# A nanobody interface with a Verrucomicrobiota tetratricopeptide repeat protein

Target sequence: MTTEELAQSAITEETPPANISPELHSLWLAKSGRWEEAHNLCSSISDPDGAWIHAYLHREEGDLPNARYWYHRAGRTEPASTVILEEEWRTITSHFLSRG

Starting nanobody (VHH) sequence: QVQLVESGGGSVQAGGSLRLSCVASGDLSSMYYVGWFRQAPGKEREGVAALSVRSGSTYYADSVKGRFTVSLDNAKNTVYLQMNSLKPEDTALYYCAANDKGGGPGLLEKYYDYWGQGTQVTVSA

Co-folded model of the target and the binder:
């Protein structure tokens, strides 16, 4: 499965693809405009992985102080301001798709 | 409460272009998605294009990818649909829609609460 395939399913399908990890499921929910569900799911995922998705979600909603807290917990550098949300979503998603 | 009014529809020959406009009475910058839907005679209404207001990402039905472009002008509170390389199969009533709650896929009409009355696009062979 590619990042583009996961993204497309999030805008056309009401359920995620079968057999995806909780990390990918949270990212799929975020792409589908289901922020609260994505946030609840990533909150149950251990650091550092859950924290990285958590940071993205707060950046998506514009809560930058909270996002910075979660990037720190994830051991990740906050993206440069030139990195748009779509680029970051794809970066995080590709990371979790490659883990296996 | 948001009211949406479409314009820019009309008749064009295959291969031609049209630009649809959708002016909103409420602030579109607070929406999750803005999008365009279409209904051809005898068919169900289908999603054509959607724009995520938060991220700026755009999404298209497979049938229009590479030909249609959705955009949002916040200063004019207006959503556009640029339609290039039009085909007779694109003939339909085109609706603008907005979603302020999120909650599901941006190309599915069930997640949209605000709708325009539609503008007719007719593409002749």
């Amino acid at each position: 499965m590619t990042t583009e395939e996961l993204a497309q399913s999030a805008i056309t399908e009401e359920t995620p693809p079968a057999n995806i990890s909780p990390e990918l499921h949270s990212l799929w929910l975020a792409k589908s405009g289901r922020w609260e569900e994505a946030h609840n799911l990533c909150s149950s995922i251990s650091d550092p992985d859950g924290a990285w998705i958590h940071a993205y979600l707060h950046r998506e909603e514009g809560d930058l102080p909270n996002a910075r807290y979660w990037y720190h917990r994830a051991g990740r550098t906050e993206p440069a301001s030139t990195v748009i949300l779509e680029e970051e979503w794809r970066t995080i998603t590709s990371h979790f798709l490659s883990r296996g | 409460q948001v009211q949406l009014v479409e314009s820019g529809g009309g008749s064009v020959q295959a291969g031609g272009s049209l630009r649809l406009s959708c002016v909103a009475s409420g602030d579109l910058s607070s929406m999750y998605y803005v999008g365009w839907f279409r209904q051809a005679p005898g068919k169900e209404r289908e999603g054509v294009a959607a724009l995520s207001v938060r991220s700026g990402s755009t999404y298209y039905a497979d049938s229009v990818k590479g030909r249609f472009t959705v955009s949002l002008d916040n200063a004019k509170n207006t959503v556009y649909l640029q339609m290039n390389s039009l085909k007779p199969e694109d003939t339909a009533l085109y609706y603008c829609a907005a979603n302020d709650k999120g909650g599901g896929p941006g190309l599915l009409e069930k997640y949209y609460d605000y709708w325009g009355q539609g503008t007719q696009v007719t593409v002749s062979a």

The site on the target, a tetratricopeptide repeat protein, combined helices with adjoining loops. The binder's CDR3 lay along target I11 through E14 and made backbone hydrogen bonds to target I11, S32 and G33. CDR1 reached the backbone of target K31, while CDR2 met target I11, K31, E61, L85 and E86.

All structures and outcomes here were computed rather than measured. Each trial was built on the best design so far, the baseline, and compared with it. Numbering is sequential along each chain, not by an antibody scheme, and residues belong to the binder unless marked as the target's.

## The surface around target I11 and K31

Trial 1 combined S55E and L107F. S55 had rested against target L85, and L107 had held target I11 through packing and a backbone hydrogen bond. The pair was predicted to strengthen binding and became the baseline. E55 kept the contact with target L85 and added a salt bridge to target K31 and a hydrogen bond to target Y56. F107 preserved the leucine's contacts, while P105 lost touch with target T12. The new charge pair plausibly outweighed repulsion from nearby target E60, although neither mutation was tested alone.

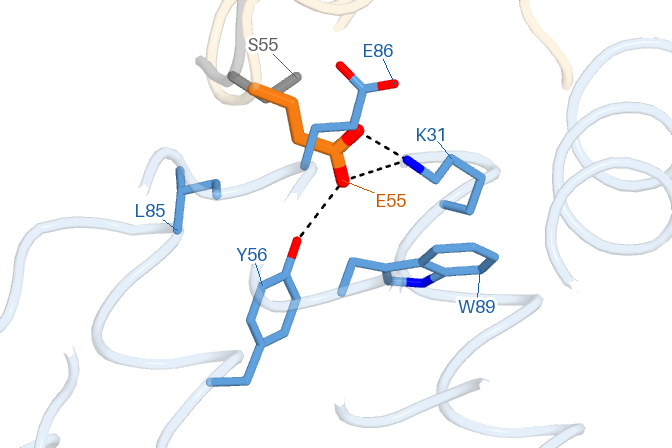
S55E beside target K31, Y56 and L85, with the old side chain in gray, the new one in orange and target residues in blue. These views use one predicted model apiece and draw its polar contacts as dashes; the text follows the consensus of the predictions, so the two can differ.

Trial 2 introduced Y33W and Y111E. Y33 had touched target I11 and hydrogen-bonded to the backbone of target K31, while Y111 had hydrogen-bonded to target E14. With both in place, the modelled binder fell far short of the baseline, and no reliable complex emerged. Glutamate may have been repelled by target E14, or tryptophan may have been too bulky.

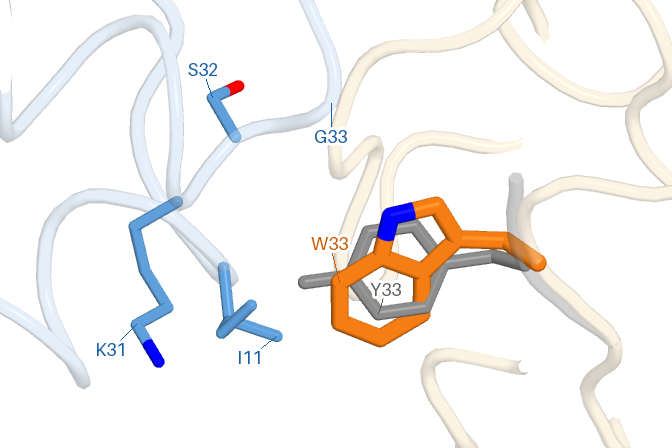
Y33W, laid onto the earlier design's pose, near target I11, K31, S32 and G33.

Trial 3 paired S57T with G106I. S57 had contacted target E86, and G106 had shared a backbone hydrogen bond with target I11. Predicted binding was much weaker than the baseline's, with no dependable pose. A branched side chain at 106 could have obstructed the close approach of the two backbones.

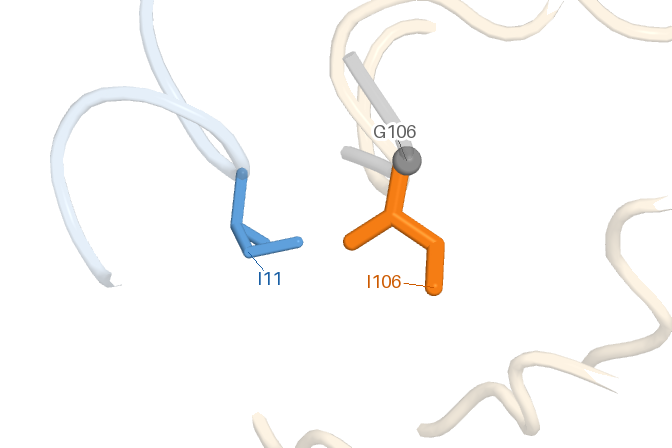
G106I next to target I11.

Trial 4 made Y33V and S57R, changing the tyrosine beside target I11 and K31 and the serine beside target E86. The mutations seemed to diminish computed affinity sharply, and the binder could not be placed with confidence. Arginine can pair with glutamate, but here its length, or the loss of the ring at 33, may have mattered more.

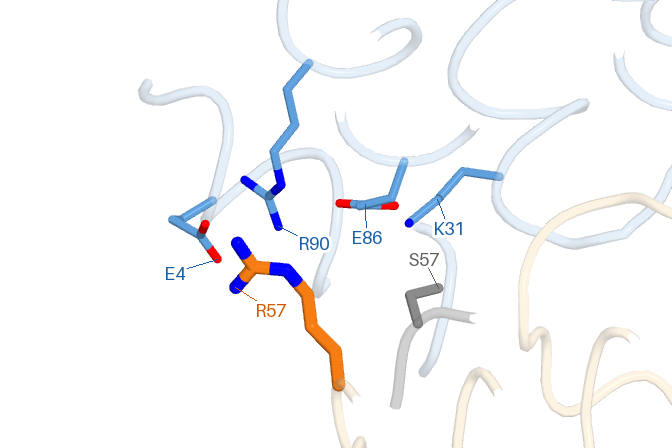
S57R among target E4, K31, E86 and R90.

## The CDR3 glycines and the CDR2 edge

Trial 5 combined G102N, G103N and K110R. Both glycines had grazed target G33 and R34, and K110 had lain against target E14 in a salt bridge. The variant showed a predicted loss of affinity. R110 kept the bridge without the packing, N103 met target G33, and N102 found no stable partner. Elsewhere, Y32 lost target G33 and E55 lost target L85, suggesting a shift in how the binder sat.

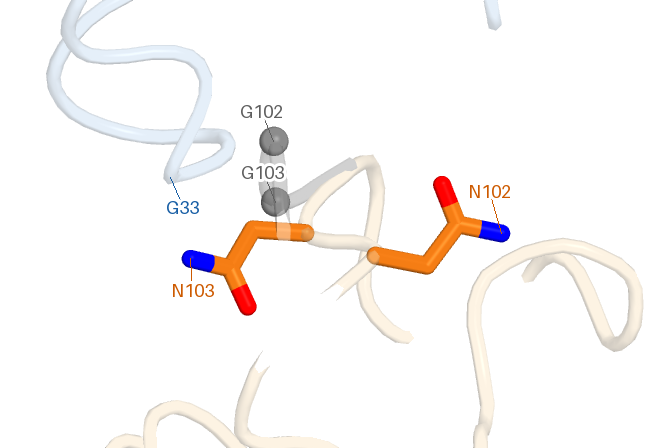
G102N and G103N near target G33.

Trial 6 introduced S57N, beside target E86, and G102T, at the fringe of target G33 and R34. The pair was predicted to weaken binding. N57 still contacted target E86, and T102 made no lasting contact. These small differences did not explain the result, though threonine may have restricted the loop's shape.

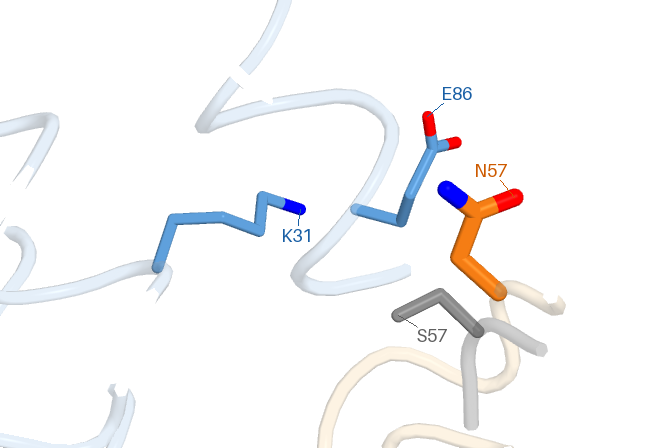
S57N with target K31 and E86.

Trial 7 made the reversion E55S together with P105S. E55 had engaged target K31, Y56 and L85, and P105 had sat against target I11 and E13. With these mutations, the modelled binder greatly underperformed the baseline and had no well-defined pose. Removing both a charge partner for target K31 and a rigid, nonpolar ring probably cost too much.

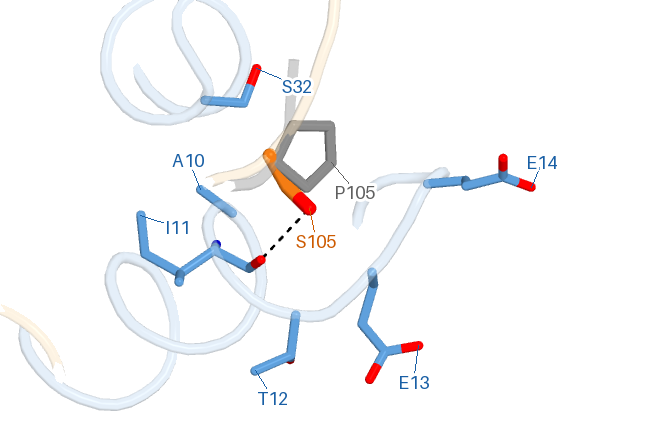
P105S beside target A10 through E14 and S32.

Trial 8 again replaced the partner of target K31 through E55S, this time with S57T beside target E86. Binding was computed to be weaker than the baseline's. S55 touched only target L85, while T57 hydrogen-bonded to target E86. Y59 and G103 gained interactions, and G104 and Y111 lost some. The new bonds apparently did not compensate for the salt bridge. Because this variant retained a pose, G106I and P105S became the likelier causes of the larger losses in trials 3 and 7.

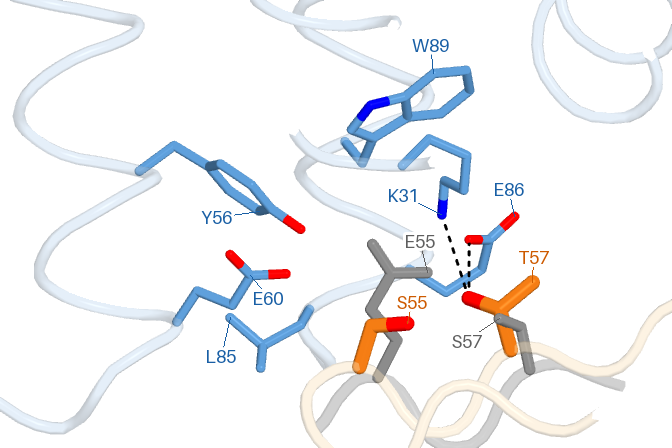
E55S and S57T with target K31, Y56, E60, L85 and E86.

## The rings facing target I11

Trial 9 combined Y59F and L108P. Y59 had contacted target I11 and hydrogen-bonded to target K31, and L108 had leaned on target E14. The pair seemed to reduce modelled affinity severely, leaving the binding geometry uncertain. Phenylalanine lacks the hydrogen-bonding hydroxyl and proline constrains the backbone, so either could have been responsible.

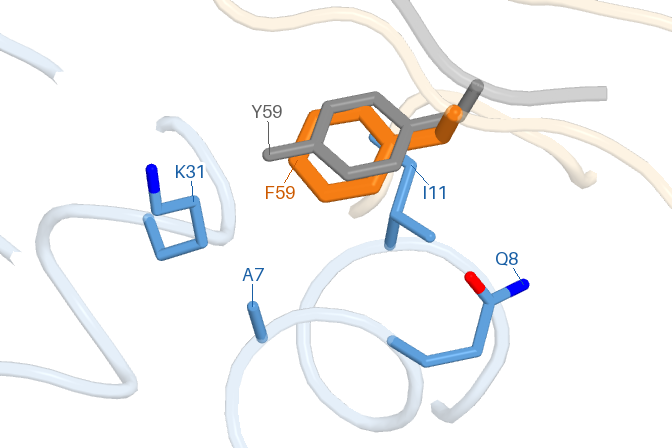
Y59F near target A7, Q8, I11 and K31.

Trial 10 introduced P105Y and L108Y, where proline had met target I11 and E13 and leucine had met target E14. The variant showed a large predicted loss of affinity and gave no trustworthy complex. Two large rings may have crowded the stretch of CDR3 that followed the target's backbone.

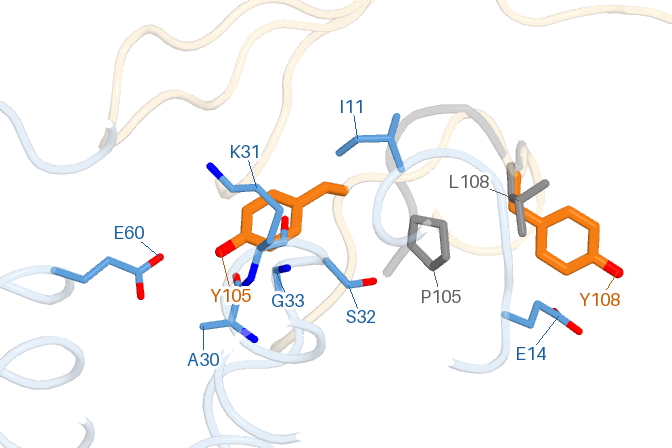
P105Y and L108Y, laid onto the earlier design's pose, with target I11, E14, K31 and S32.

Trial 11 paired Y33F with G102S. Y33 had touched target I11 and bonded to the backbone of target K31, while G102 had only brushed target G33 and R34. The mutations were predicted to strengthen binding, and both entered the baseline. F33 gave up the hydrogen bond and nestled against target I11 and S32, whereas S102 remained peripheral. The ring at 33 thus appeared more useful than its hydroxyl, although the gain could not be assigned to one mutation.

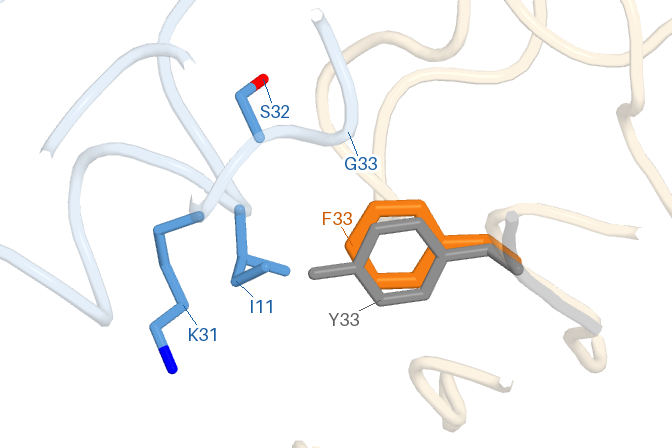
Y33F with target I11, K31, S32 and G33.

Trial 12 combined E55S, G104S and P105S. E55 had paired with target K31, G104 had bonded to the backbone of target S32, and P105 had contacted target I11 and E13. With all three in place, the modelled binder fell far below the baseline and could not be positioned reliably. The resemblance to trial 7 suggested the same causes and left the effect of G104S unknown.

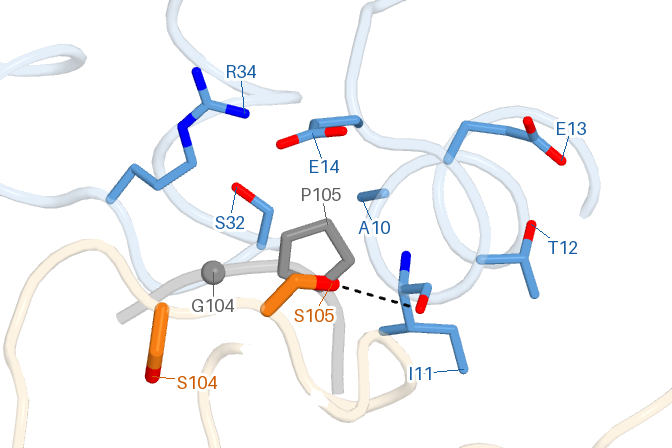
G104S and P105S near target A10 through E14, S32 and R34.

## The flanks at target E86 and R34

Trial 13 introduced S57Y and G103N. In this baseline, S57 had made only glancing contact with target K31 and E86, as had G103 with target S32 and G33. Predicted binding was greatly weakened, and no convincing pose was found. Both mutations added bulk, but the sparse original contacts offered no clear explanation.

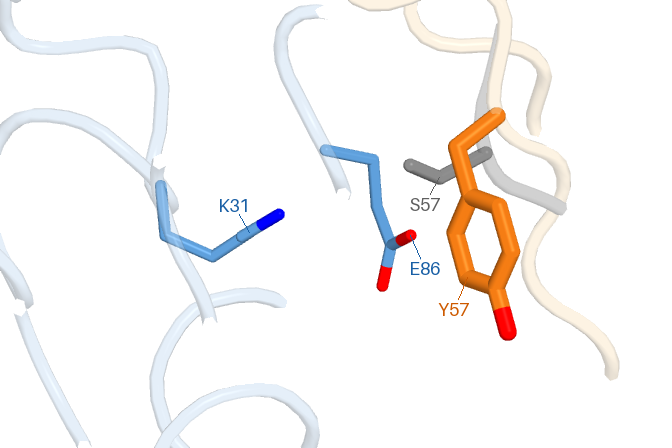
S57Y beside target K31 and E86.

Trial 14 combined E55S, at the salt bridge to target K31, with S57Y, at the light contact with target K31 and E86. The pair seemed to diminish computed affinity greatly. S55 retained only target L85. Y57 lay against target E86 and hydrogen-bonded to target R90, and R54 gained a salt bridge to target E60. As in trial 8, new interactions apparently could not replace those of E55.

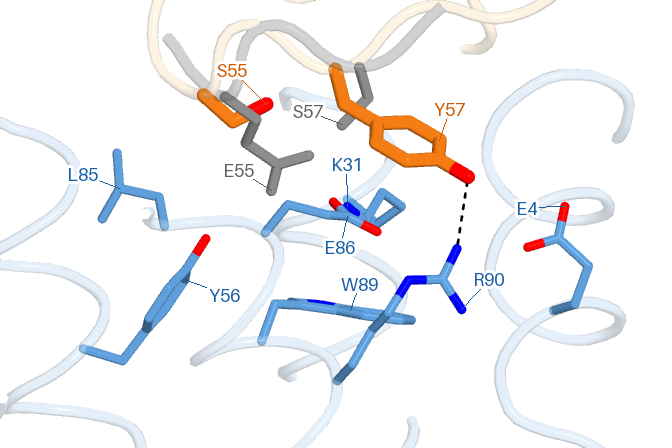
E55S and S57Y among target K31, Y56, L85, E86 and R90.

Trial 15 made S57Y, S102G and G103N. S57 had skimmed target K31 and E86, and the two CDR3 residues had lain loosely along target S32 through R34. The variant showed a predicted gain in affinity and became the baseline. Y57 settled against target E86, while G102 and N103 stayed marginal. F33 gained contact with target G33, and Y59 added packing against target K31. E55 lost its hydrogen bond to target Y56 but escaped the like charge of target E60, and G104 lost its bond to target S32.

This variant differed from that of trial 13 only at 102, so glycine there accounted for the reversal. Its backbone freedom may have let the loop accommodate the neighbouring N103, whereas serine had been acceptable while 103 was still glycine.

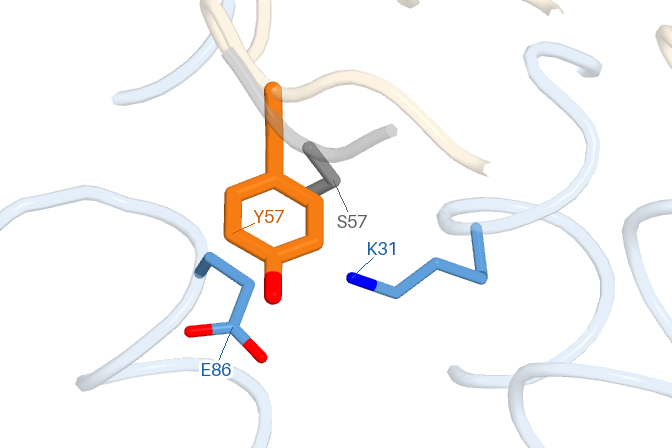
S57Y with target K31 and E86.

## The CDR3 loop and the contacts around target K31

Trial 16 combined E55T, G102S and G104I. E55 had contacted target E86 and formed the salt bridge to target K31, and both glycines had hovered near target R34. The mutations were predicted to weaken binding greatly, and the complex was poorly defined. Plausible causes included the missing charge, a stiffer loop and the return of serine beside N103.

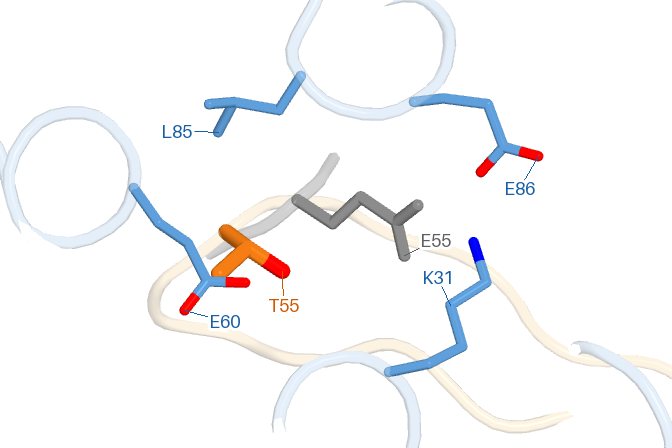
E55T near target K31, E60, L85 and E86.

Trial 17 paired G102S with P105L. G102 had grazed target G33 and R34, while P105 had spanned target I11 through E14. With both in place, the modelled binder did far worse than the baseline and lacked a credible pose. Leucine is nonpolar but cannot fix the backbone as proline does, which may have mattered. Serine beside N103 was again an alternative explanation.

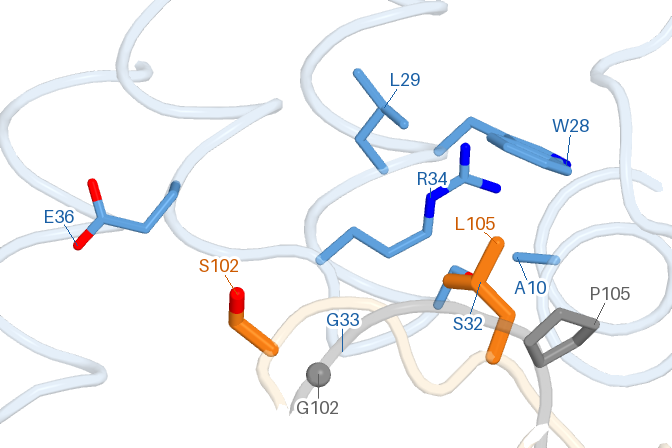
P105L and G102S, laid onto the earlier design's pose, near target A10, S32, G33 and R34.

Trial 18 introduced F33T, E55Y and K110Y. F33 had covered target I11, S32 and G33, while E55 and K110 had formed salt bridges to target K31 and E14, respectively. Computed binding was far weaker than the baseline's, with no reliable placement. Losing both charge pairs and the ring at 33 probably removed too much of the interface.

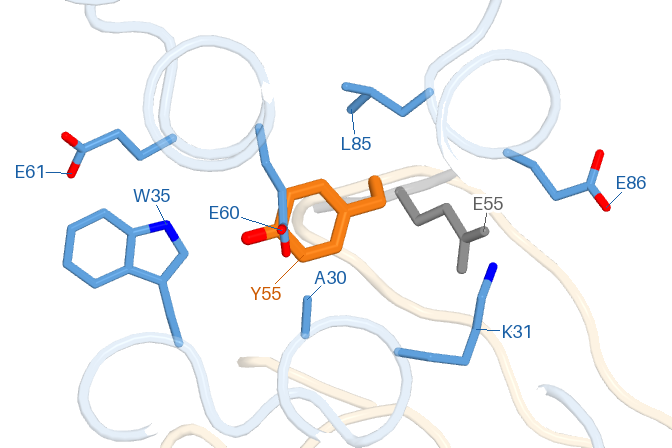
E55Y, laid onto the earlier design's pose, among target K31, E60, L85 and E86.

Trial 19 made F33Q and F107W. F33 had rested on target I11, S32 and G33, and F107 had touched target I11 and T12, with a backbone bond to the former. The pair seemed to lower predicted affinity steeply, and the pose was unresolved. A polar side chain at 33 or an oversized ring at 107 may have disrupted the packing around target I11.

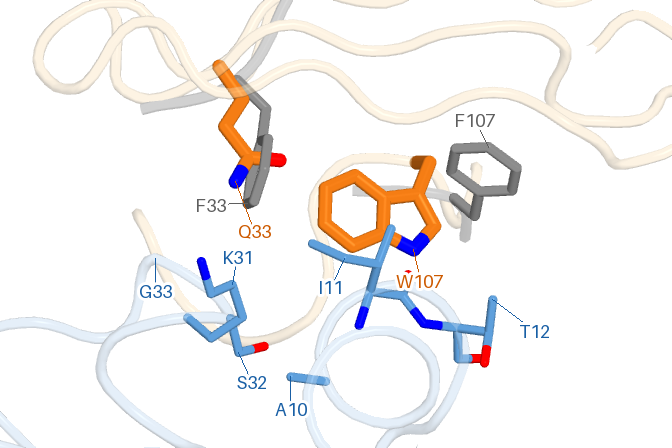
F33Q and F107W, laid onto the earlier design's pose, with target I11, T12, S32 and G33.

## The whole interface

The best design came from trial 15 and carried Y33F, S55E, S57Y, G103N and L107F. It was predicted to bind far better than the starting nanobody, with moderate confidence in the modelled interface.

Final sequence: QVQLVESGGGSVQAGGSLRLSCVASGDLSSMYFVGWFRQAPGKEREGVAALSVREGYTYYADSVKGRFTVSLDNAKNTVYLQMNSLKPEDTALYYCAANDKGNGPGFLEKYYDYWGQGTQVTVSA

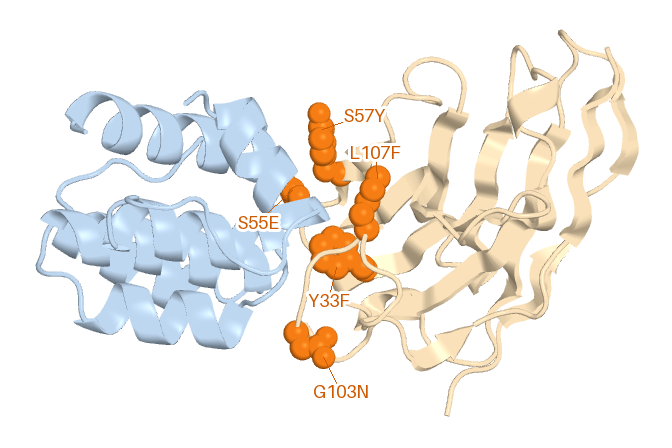
The final complex, with the target in pale blue, the binder in pale orange and side chains that differ from the start as orange spheres.

The predictions favored a cluster of rings around hydrophobic target I11, supplied by F33, Y59, P105 and F107 and supported by backbone hydrogen bonds from G106 and F107. Beside this cluster they favored complementary charge and hydrogen bonding: E55 and Y59 for target K31, and K110 and Y111 for target E14, with L108 alongside. Tyrosine at 57 suited target E86 in the company of E55, G102 and N103.

Because mutations were always combined, most single-position preferences remained inferences. The predictions disfavored every variant that removed E55 or P105, put isoleucine at 104 or 106, or placed tryptophan or a nonaromatic residue at 33. They also argued against giving both 102 and 103 a side chain, favoring at least one glycine in that part of CDR3.